Biochemist: The target is excisionase, or possibly one domain of it, and the binder is a 93-residue minibinder.

The target sequence is MNDQVVMVAPAPYVLMSLAAQITGLTVKAMRHKIDRGQWLDGKEYRKGPDGHIYISMRGFQSWVEKTG

The starting binder is SRLKRAVKDLADDTQDALMVKAWKEYFRGGASMADVLRVLAEVQAQTAEVNRLADEERYEEALRVIAEMAAELRGSEAYEEYLRKDREVRRMM

Computed backbone of the complex, before any changes:
Amino acid sequence: MNDQVVMVAPAPYVLMSLAAQITGLTVKAMRHKIDRGQWLDGKEYRKGPDGHIYISMRGFQSWVEKTG
Amino acid sequence: SRLKRAVKDLADDTQDALMVKAWKEYFRGGASMADVLRVLAEVQAQTAEVNRLADEERYEEALRVIAEMAAELRGSEAYEEYLRKDREVRRMM
């Protein structure tokens, strides 16, 4: 066993900076959605034990699909 | 400055709306990943241009680039929100 840590399939949560690269939304726009209550803890994001915000890629998709 | 920040924020909000639209079309099966990536490249270039113009205090030119971006949102609630914000930003000039 030479592997140390392997992420299996797409990661469910990514740092906001990576989420911005993936989605094309800016970090400021995502932070604004969090601050205004449009994105919710446990749905579109979570605060990690390190104090950083992580974006759920599945949460993002669900949010986009219901936005109308 | 307050105006410079407002112009950059308007570009960010417009990019946000365009990317949400692109992803919605992708998830519905009406667009490909290539379509999303094409939109991403376009809006990132336009936002970078706005930021440069705003840093040079060329606000009228920056707002024209944003208007070109926002044209793709016509007929949507996002476009009406853009118009409202654009009016607010122009009042600061």

What does the site look like?

Structural biologist: It joins a loop at target residues G24 to T26, the flanking helices, and a helical stretch from F60 to E65. The binder lays its first helix across this surface. Every structure and outcome here comes from computational prediction rather than measurement.

Biochemist: The first step changes the binder by V to E at position 20, F to I at position 27 and E to N at position 56. What happens?

Structural biologist: It is predicted to diminish binding greatly. In the starting design, V20 rests against target W63, F27 lies across target Q61, V64 and E65, and E56 in the second helix has no steady partner. The variant has no reliable placement. A charge beside a tryptophan and a lost aromatic ring could both contribute.

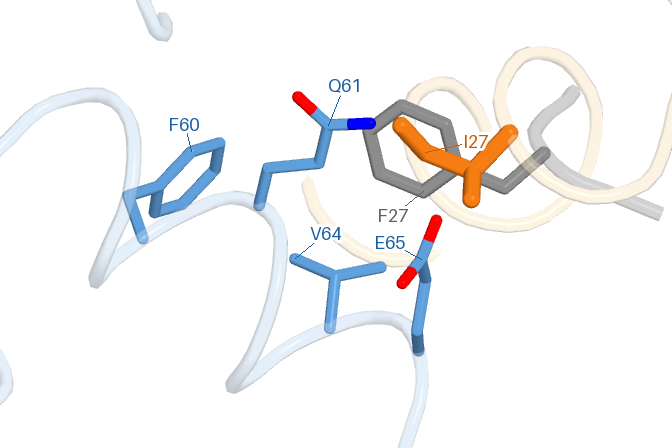
F to I at position 27, with the old side chain gray, the new one orange, and target F60, Q61, V64 and E65 blue. In every panel, a dashed line is a polar contact in that particular model; only those that persist from model to model count as bonds in the text.

Biochemist: What about K to A at position 24 with F to I at position 27?

Structural biologist: That pair is expected to reduce affinity sharply. Binder K24 leans on target V64 and hydrogen bonds to the backbone of target T67. Alanine cannot make that side-chain bond, and both mutations probably strip cover from V64, though no dependable complex emerges to show it.

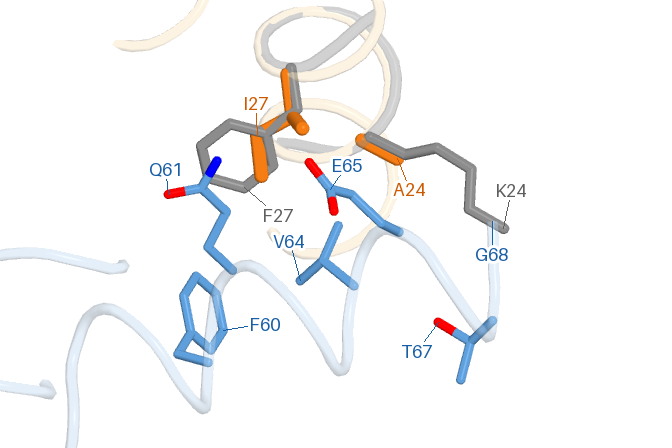
F to I at position 27 and K to A at position 24, near target Q61, V64, E65 and T67.

Biochemist: And K to L at position 24 with E to A at position 77?

Structural biologist: Predicted binding is about unchanged, so the start remains the running best. L24 gives up the bond to target T67 but keeps V64 and reaches G68. Binder position 77, in the fourth helix, has no lasting contact either way. I infer that nonpolar packing can stand in for that hydrogen bond.

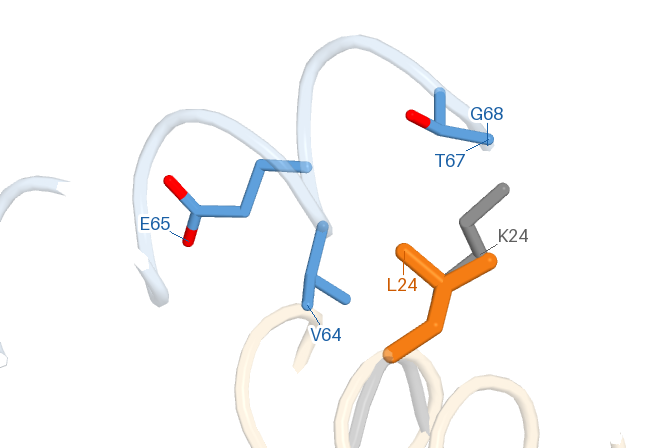
K to L at position 24, beside target V64, T67 and G68.

Biochemist: Next comes D to E at position 9, F to I at position 27 and E to H at position 77.

Structural biologist: These are predicted to diminish binding severely, leaving no trustworthy arrangement. Binder D9 forms a salt bridge with target K28, and glutamate keeps the charge, while position 77 has no steady contact to lose. Suspicion falls on I27, whose branched side chain cannot copy a flat ring, although it is not tested alone.

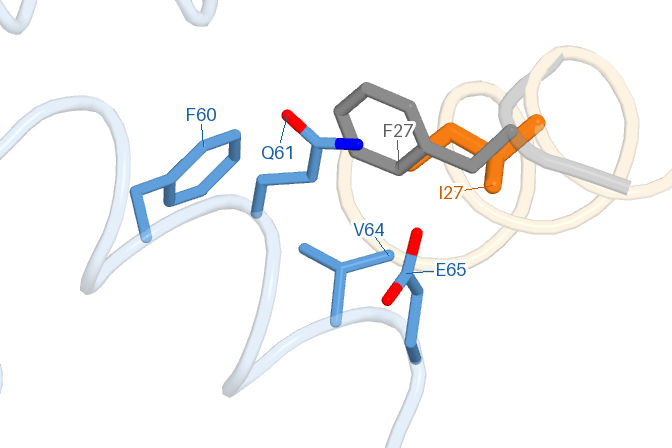
F to I at position 27, facing target F60, Q61, V64 and E65.

Biochemist: How about D to Y at position 9, M to H at position 19 and F to D at position 27?

Structural biologist: The combination is expected to reduce affinity greatly, and its position on the target is uncertain. It removes the charge that pairs with target K28, replaces the methionine lying against target G24, and puts an acid near target E65. Any of these could be costly.

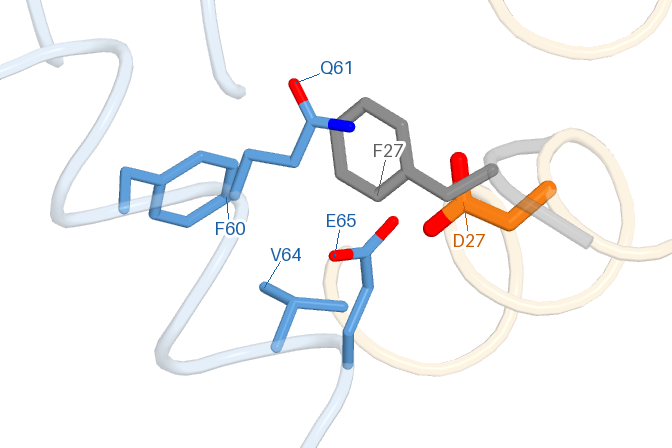
F to D at position 27, overlaid on the earlier design's pose, with target F60, Q61, V64 and E65.

Biochemist: What follows from D to E at position 16 and M to R at position 19?

Structural biologist: They are predicted to diminish binding steeply. Binder D16 sits against target L25 and A29 and forms a salt bridge with K33, while binder M19 covers target G24. The new contacts are unresolved. A longer acid and a bulky cation may fit poorly so close to the loop backbone.

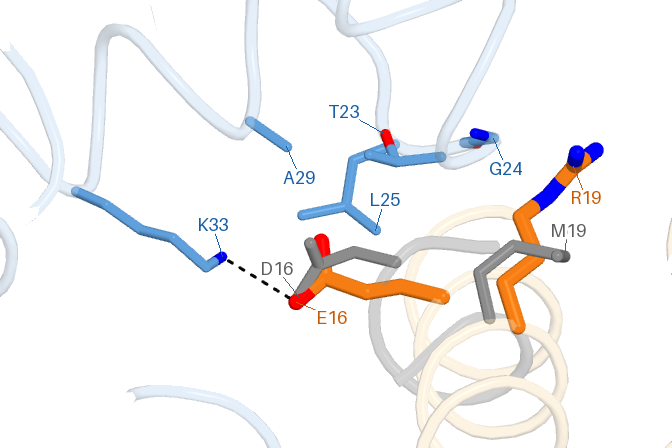
D to E at position 16 and M to R at position 19, with target G24, L25, A29 and K33.

Biochemist: Then T to I at position 14, V to I at position 20 and M to K at position 69?

Structural biologist: This step is predicted to boost binding, and all three mutations enter the running best. Binder positions 14 and 69, in the first and third helices, have no steady target contact before or after. I20 meets target W63 as valine does, and its extra carbon may fill that space better, but the credit cannot be separated.

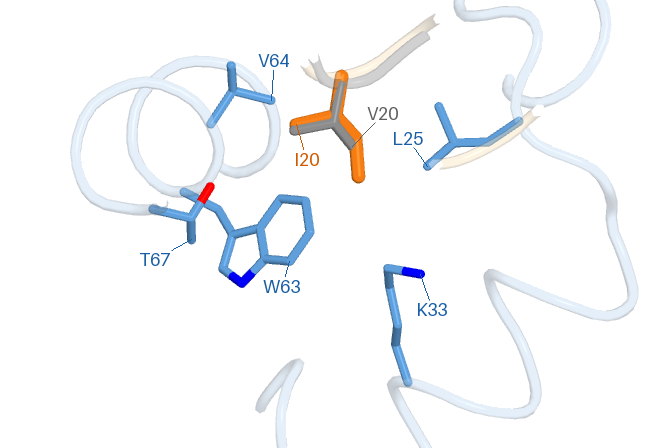
V to I at position 20, near target L25, W63 and V64.

Biochemist: What about D to E at position 12 with D to N at position 16?

Structural biologist: The pair is expected to enhance affinity, and both carry forward. Binder residue 12 touches target T26 in either form. In the preceding design D16 rests on target L25 and A29; N16 keeps A29 and hydrogen bonds to the backbone and side chain of T26. An amide can donate hydrogen bonds as well as accept them, which may suit this loop, though E12 could also contribute.

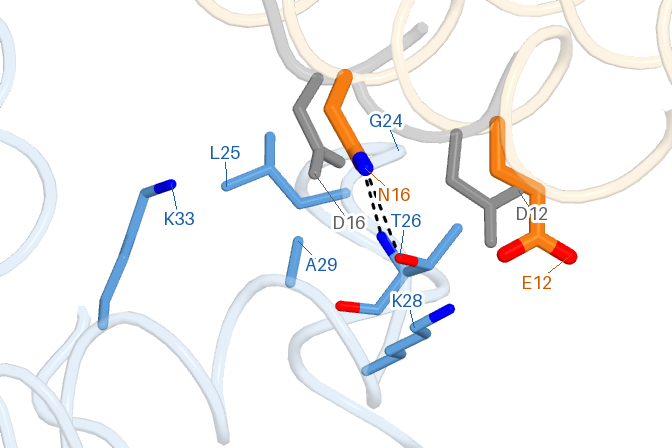
D to N at position 16 and D to E at position 12, beside target L25, T26 and A29.

Biochemist: From there, I to W at position 20 and F to L at position 27?

Structural biologist: Together they are predicted to diminish binding greatly. In the running best, I20 nestles against target L25 and W63, and F27 spans target Q61, V64 and E65. The variant cannot be placed with confidence. Tryptophan may be too large for the first site, while leucine offers less surface to the second.

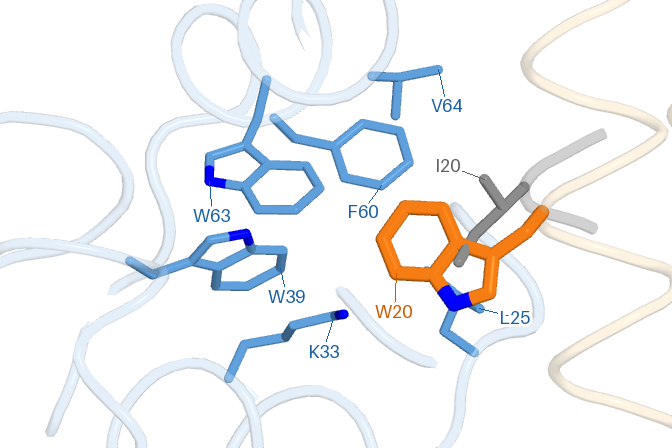
I to W at position 20, among target L25, W39, F60 and W63.

Biochemist: And I to V at position 20, again with F to L at position 27?

Structural biologist: That is expected to reduce affinity, though less drastically. V20 keeps target W63 but loses L25. L27 still reaches target Q61, V64 and E65, and binder W23 gains contact with V64. The smaller side chains seem to fill the site less well. Since L27 is shared with the previous step, the larger loss there points to W20.

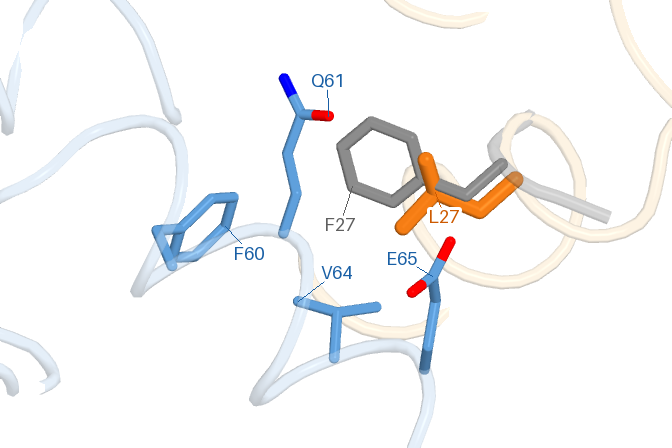
F to L at position 27, against target F60, Q61, V64 and E65.

Biochemist: What do M to Y at position 19 and I to E at position 20 do?

Structural biologist: They are predicted to diminish binding sharply, with no credible complex. A rigid ring replaces the flexible methionine over target G24, and a carboxylate replaces the hydrocarbon against target L25 and W63. Burying charge is generally expensive, so E20 is a plausible cause.

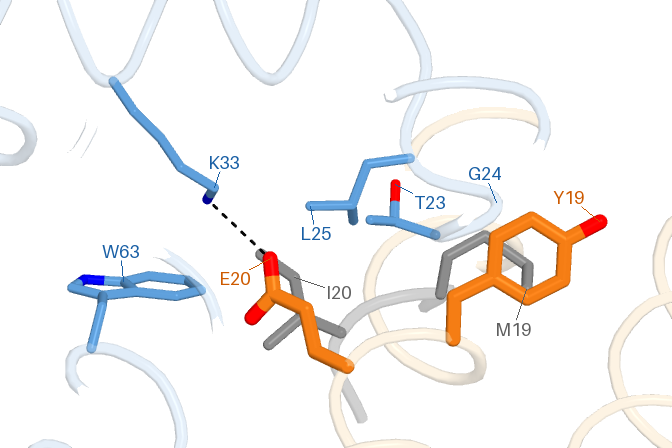
I to E at position 20 and M to Y at position 19, near target G24, L25 and W63.

Biochemist: Suppose the step is N to D at position 16, I to E at position 20 and F to L at position 27.

Structural biologist: It is expected to reduce affinity greatly, and the binder finds no convincing seat. D16 lacks the amide that bonds to target T26, E20 brings charge to target L25 and W63, and L27 removes the ring over target V64. The damage may be spread along the helix.

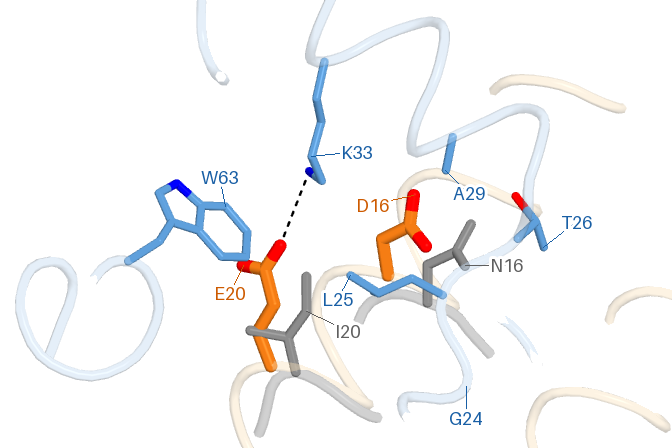
N to D at position 16 and I to E at position 20, with target L25, T26, A29 and W63.

Biochemist: How does D to Q at position 9 with N to V at position 16 fare?

Structural biologist: Expected affinity stays about level, and neither is kept. Q9 replaces the salt bridge to target K28 with a hydrogen bond and packing. V16 loses the bonds to target T26 and lies against L25 and A29, while binder I20 loses its contact with L25. Nonpolar contact may offset the missing polar ones, or the mutations may offset each other.

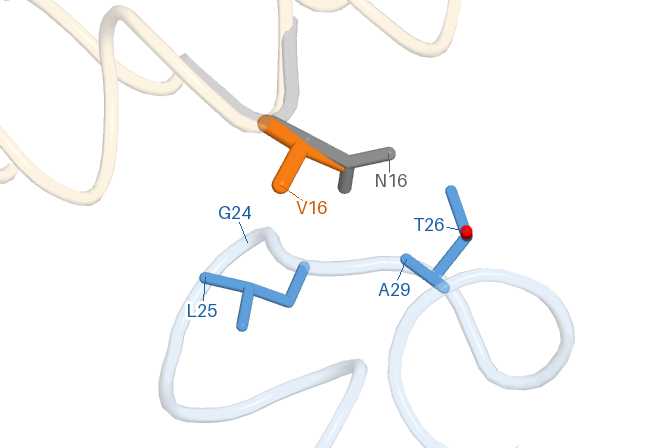
N to V at position 16, beside target G24, L25, T26 and A29.

Biochemist: Now Q to R at position 15 and E to R at position 42?

Structural biologist: This is predicted to diminish binding. R15 retains glutamine's hydrogen bond to the backbone of target G24 and also touches T26, which binder E12 no longer does. Binder F27 gains target F60, and position 42 in the second helix has no steady partner in either form. These contacts do not clearly explain the loss.

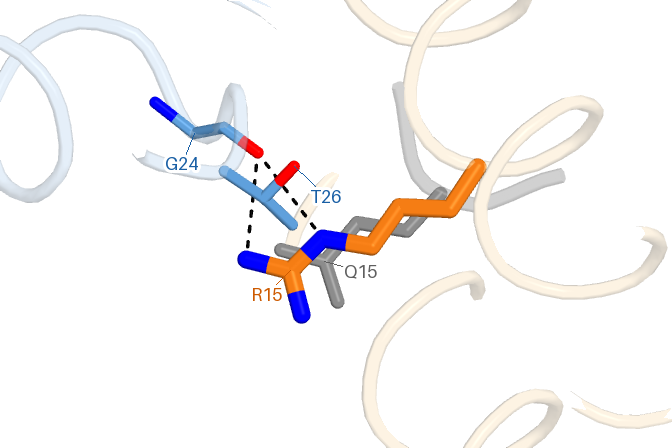
Q to R at position 15, with target G24 and T26.

Biochemist: What about L to Q at position 40 and A to K at position 71?

Structural biologist: They are expected to enhance affinity, and both join the running best. L40, in the second helix, only grazes target Q21 and G24. Q40 hydrogen bonds to the backbone of Q21 and settles against G24. Binder position 71, in the third helix, has no lasting contact before or after. Giving the target backbone a polar partner is the likelier explanation, though it is not isolated.

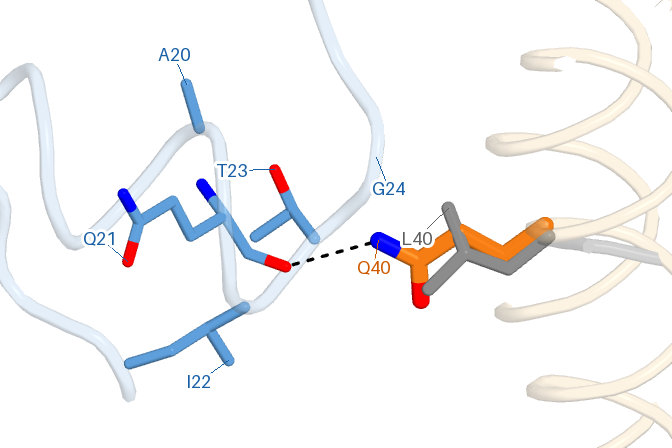
L to Q at position 40, near target Q21, T23 and G24.

Biochemist: Then W to Y at position 23 with Q to Y at position 40?

Structural biologist: That pair is predicted to diminish binding severely. Binder W23 hydrogen bonds to the backbone of target T23 and presses against T23 and F60, while Q40 holds the backbone of target Q21. No reliable geometry results. Tyrosine can donate a hydrogen bond too, but its hydroxyl probably lands in a different place at either position.

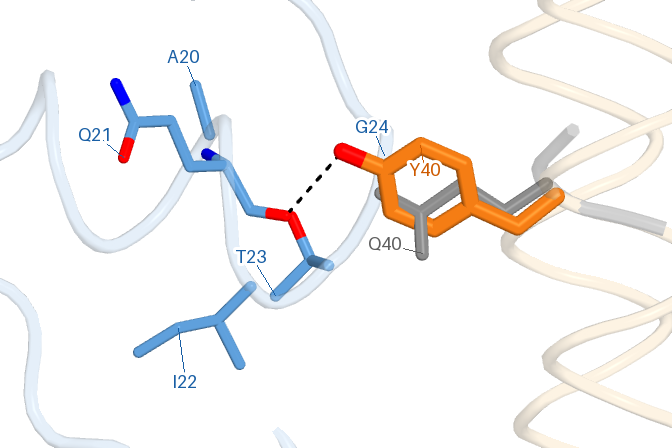
Q to Y at position 40, facing target Q21, T23 and G24.

Biochemist: And E to H at position 12, N to Q at position 16 and W to K at position 23?

Structural biologist: The set is expected to reduce affinity greatly, leaving the interface undefined. Binder E12 and N16 both engage target T26, and glutamine's extra length may misplace the amide. Lysine also lacks the broad ring that W23 sets against target T23 and F60.

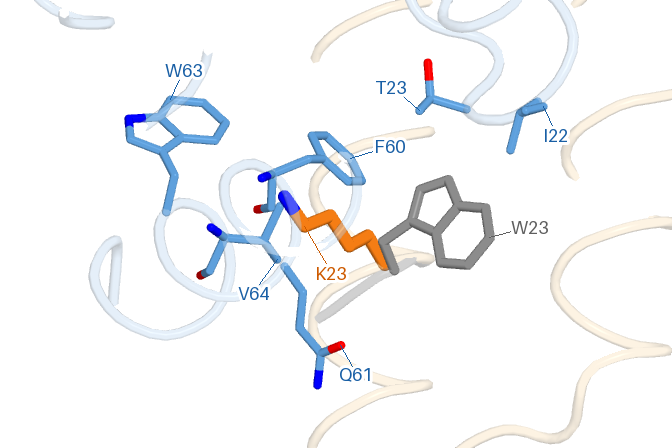
W to K at position 23, overlaid on the earlier design's pose, with target T23, F60 and W63.

Biochemist: What of N to G at position 16, K to Y at position 24 and F to M at position 27?

Structural biologist: These are predicted to diminish binding sharply, with no dependable placement. Glycine removes the side chain that bonds to target T26 and tends to loosen helices. Tyrosine may not reproduce lysine's bonds to the backbone and side chain of target T67, and methionine lacks a flat face for target V64.

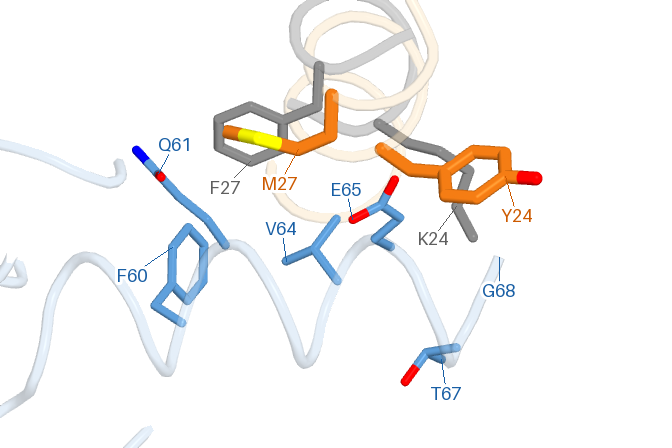
F to M at position 27 and K to Y at position 24, near target Q61, V64, E65 and T67.

Biochemist: Which design is best overall?

Structural biologist: The one from the fifteenth step. It carries D to E at position 12, T to I at position 14, D to N at position 16, V to I at position 20, L to Q at position 40, M to K at position 69 and A to K at position 71. Together these are predicted to boost binding greatly over the start, with a confidently modelled interface.

Its sequence is SRLKRAVKDLAEDIQNALMIKAWKEYFRGGASMADVLRVQAEVQAQTAEVNRLADEERYEEALRVIAEKAKELRGSEAYEEYLRKDREVRRMM

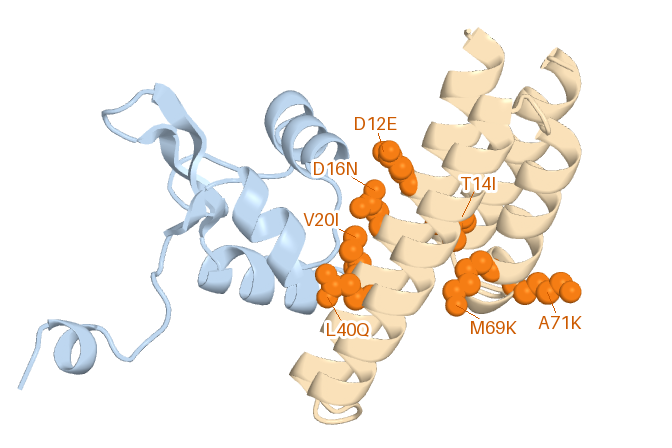
The whole final complex, with the target pale blue, the binder pale orange and side chains that differ from the start as orange spheres.

Biochemist: So what does this target want from a binder?

Structural biologist: The predictions favor a helix with a nonpolar face: a medium-sized I20 against target L25 and W63, W23 against target T23 and F60, and an aromatic F27 across target Q61, V64 and E65. Around the loop they favor amides, with binder Q15, N16 and Q40 bonding to the backbones of target G24, T26 and Q21 respectively, supported by packing from binder E12 and M19.

There seems to be latitude at binder positions 9, 16 and 24, where glutamine, valine and leucine respectively appear in variants with little predicted change. The predictions disfavor charge or great bulk at position 20, and replacing M19, W23 or F27. Because those mutations all come with others, each warning is an inference, best supported where the pattern recurs most, at positions 20 and 27.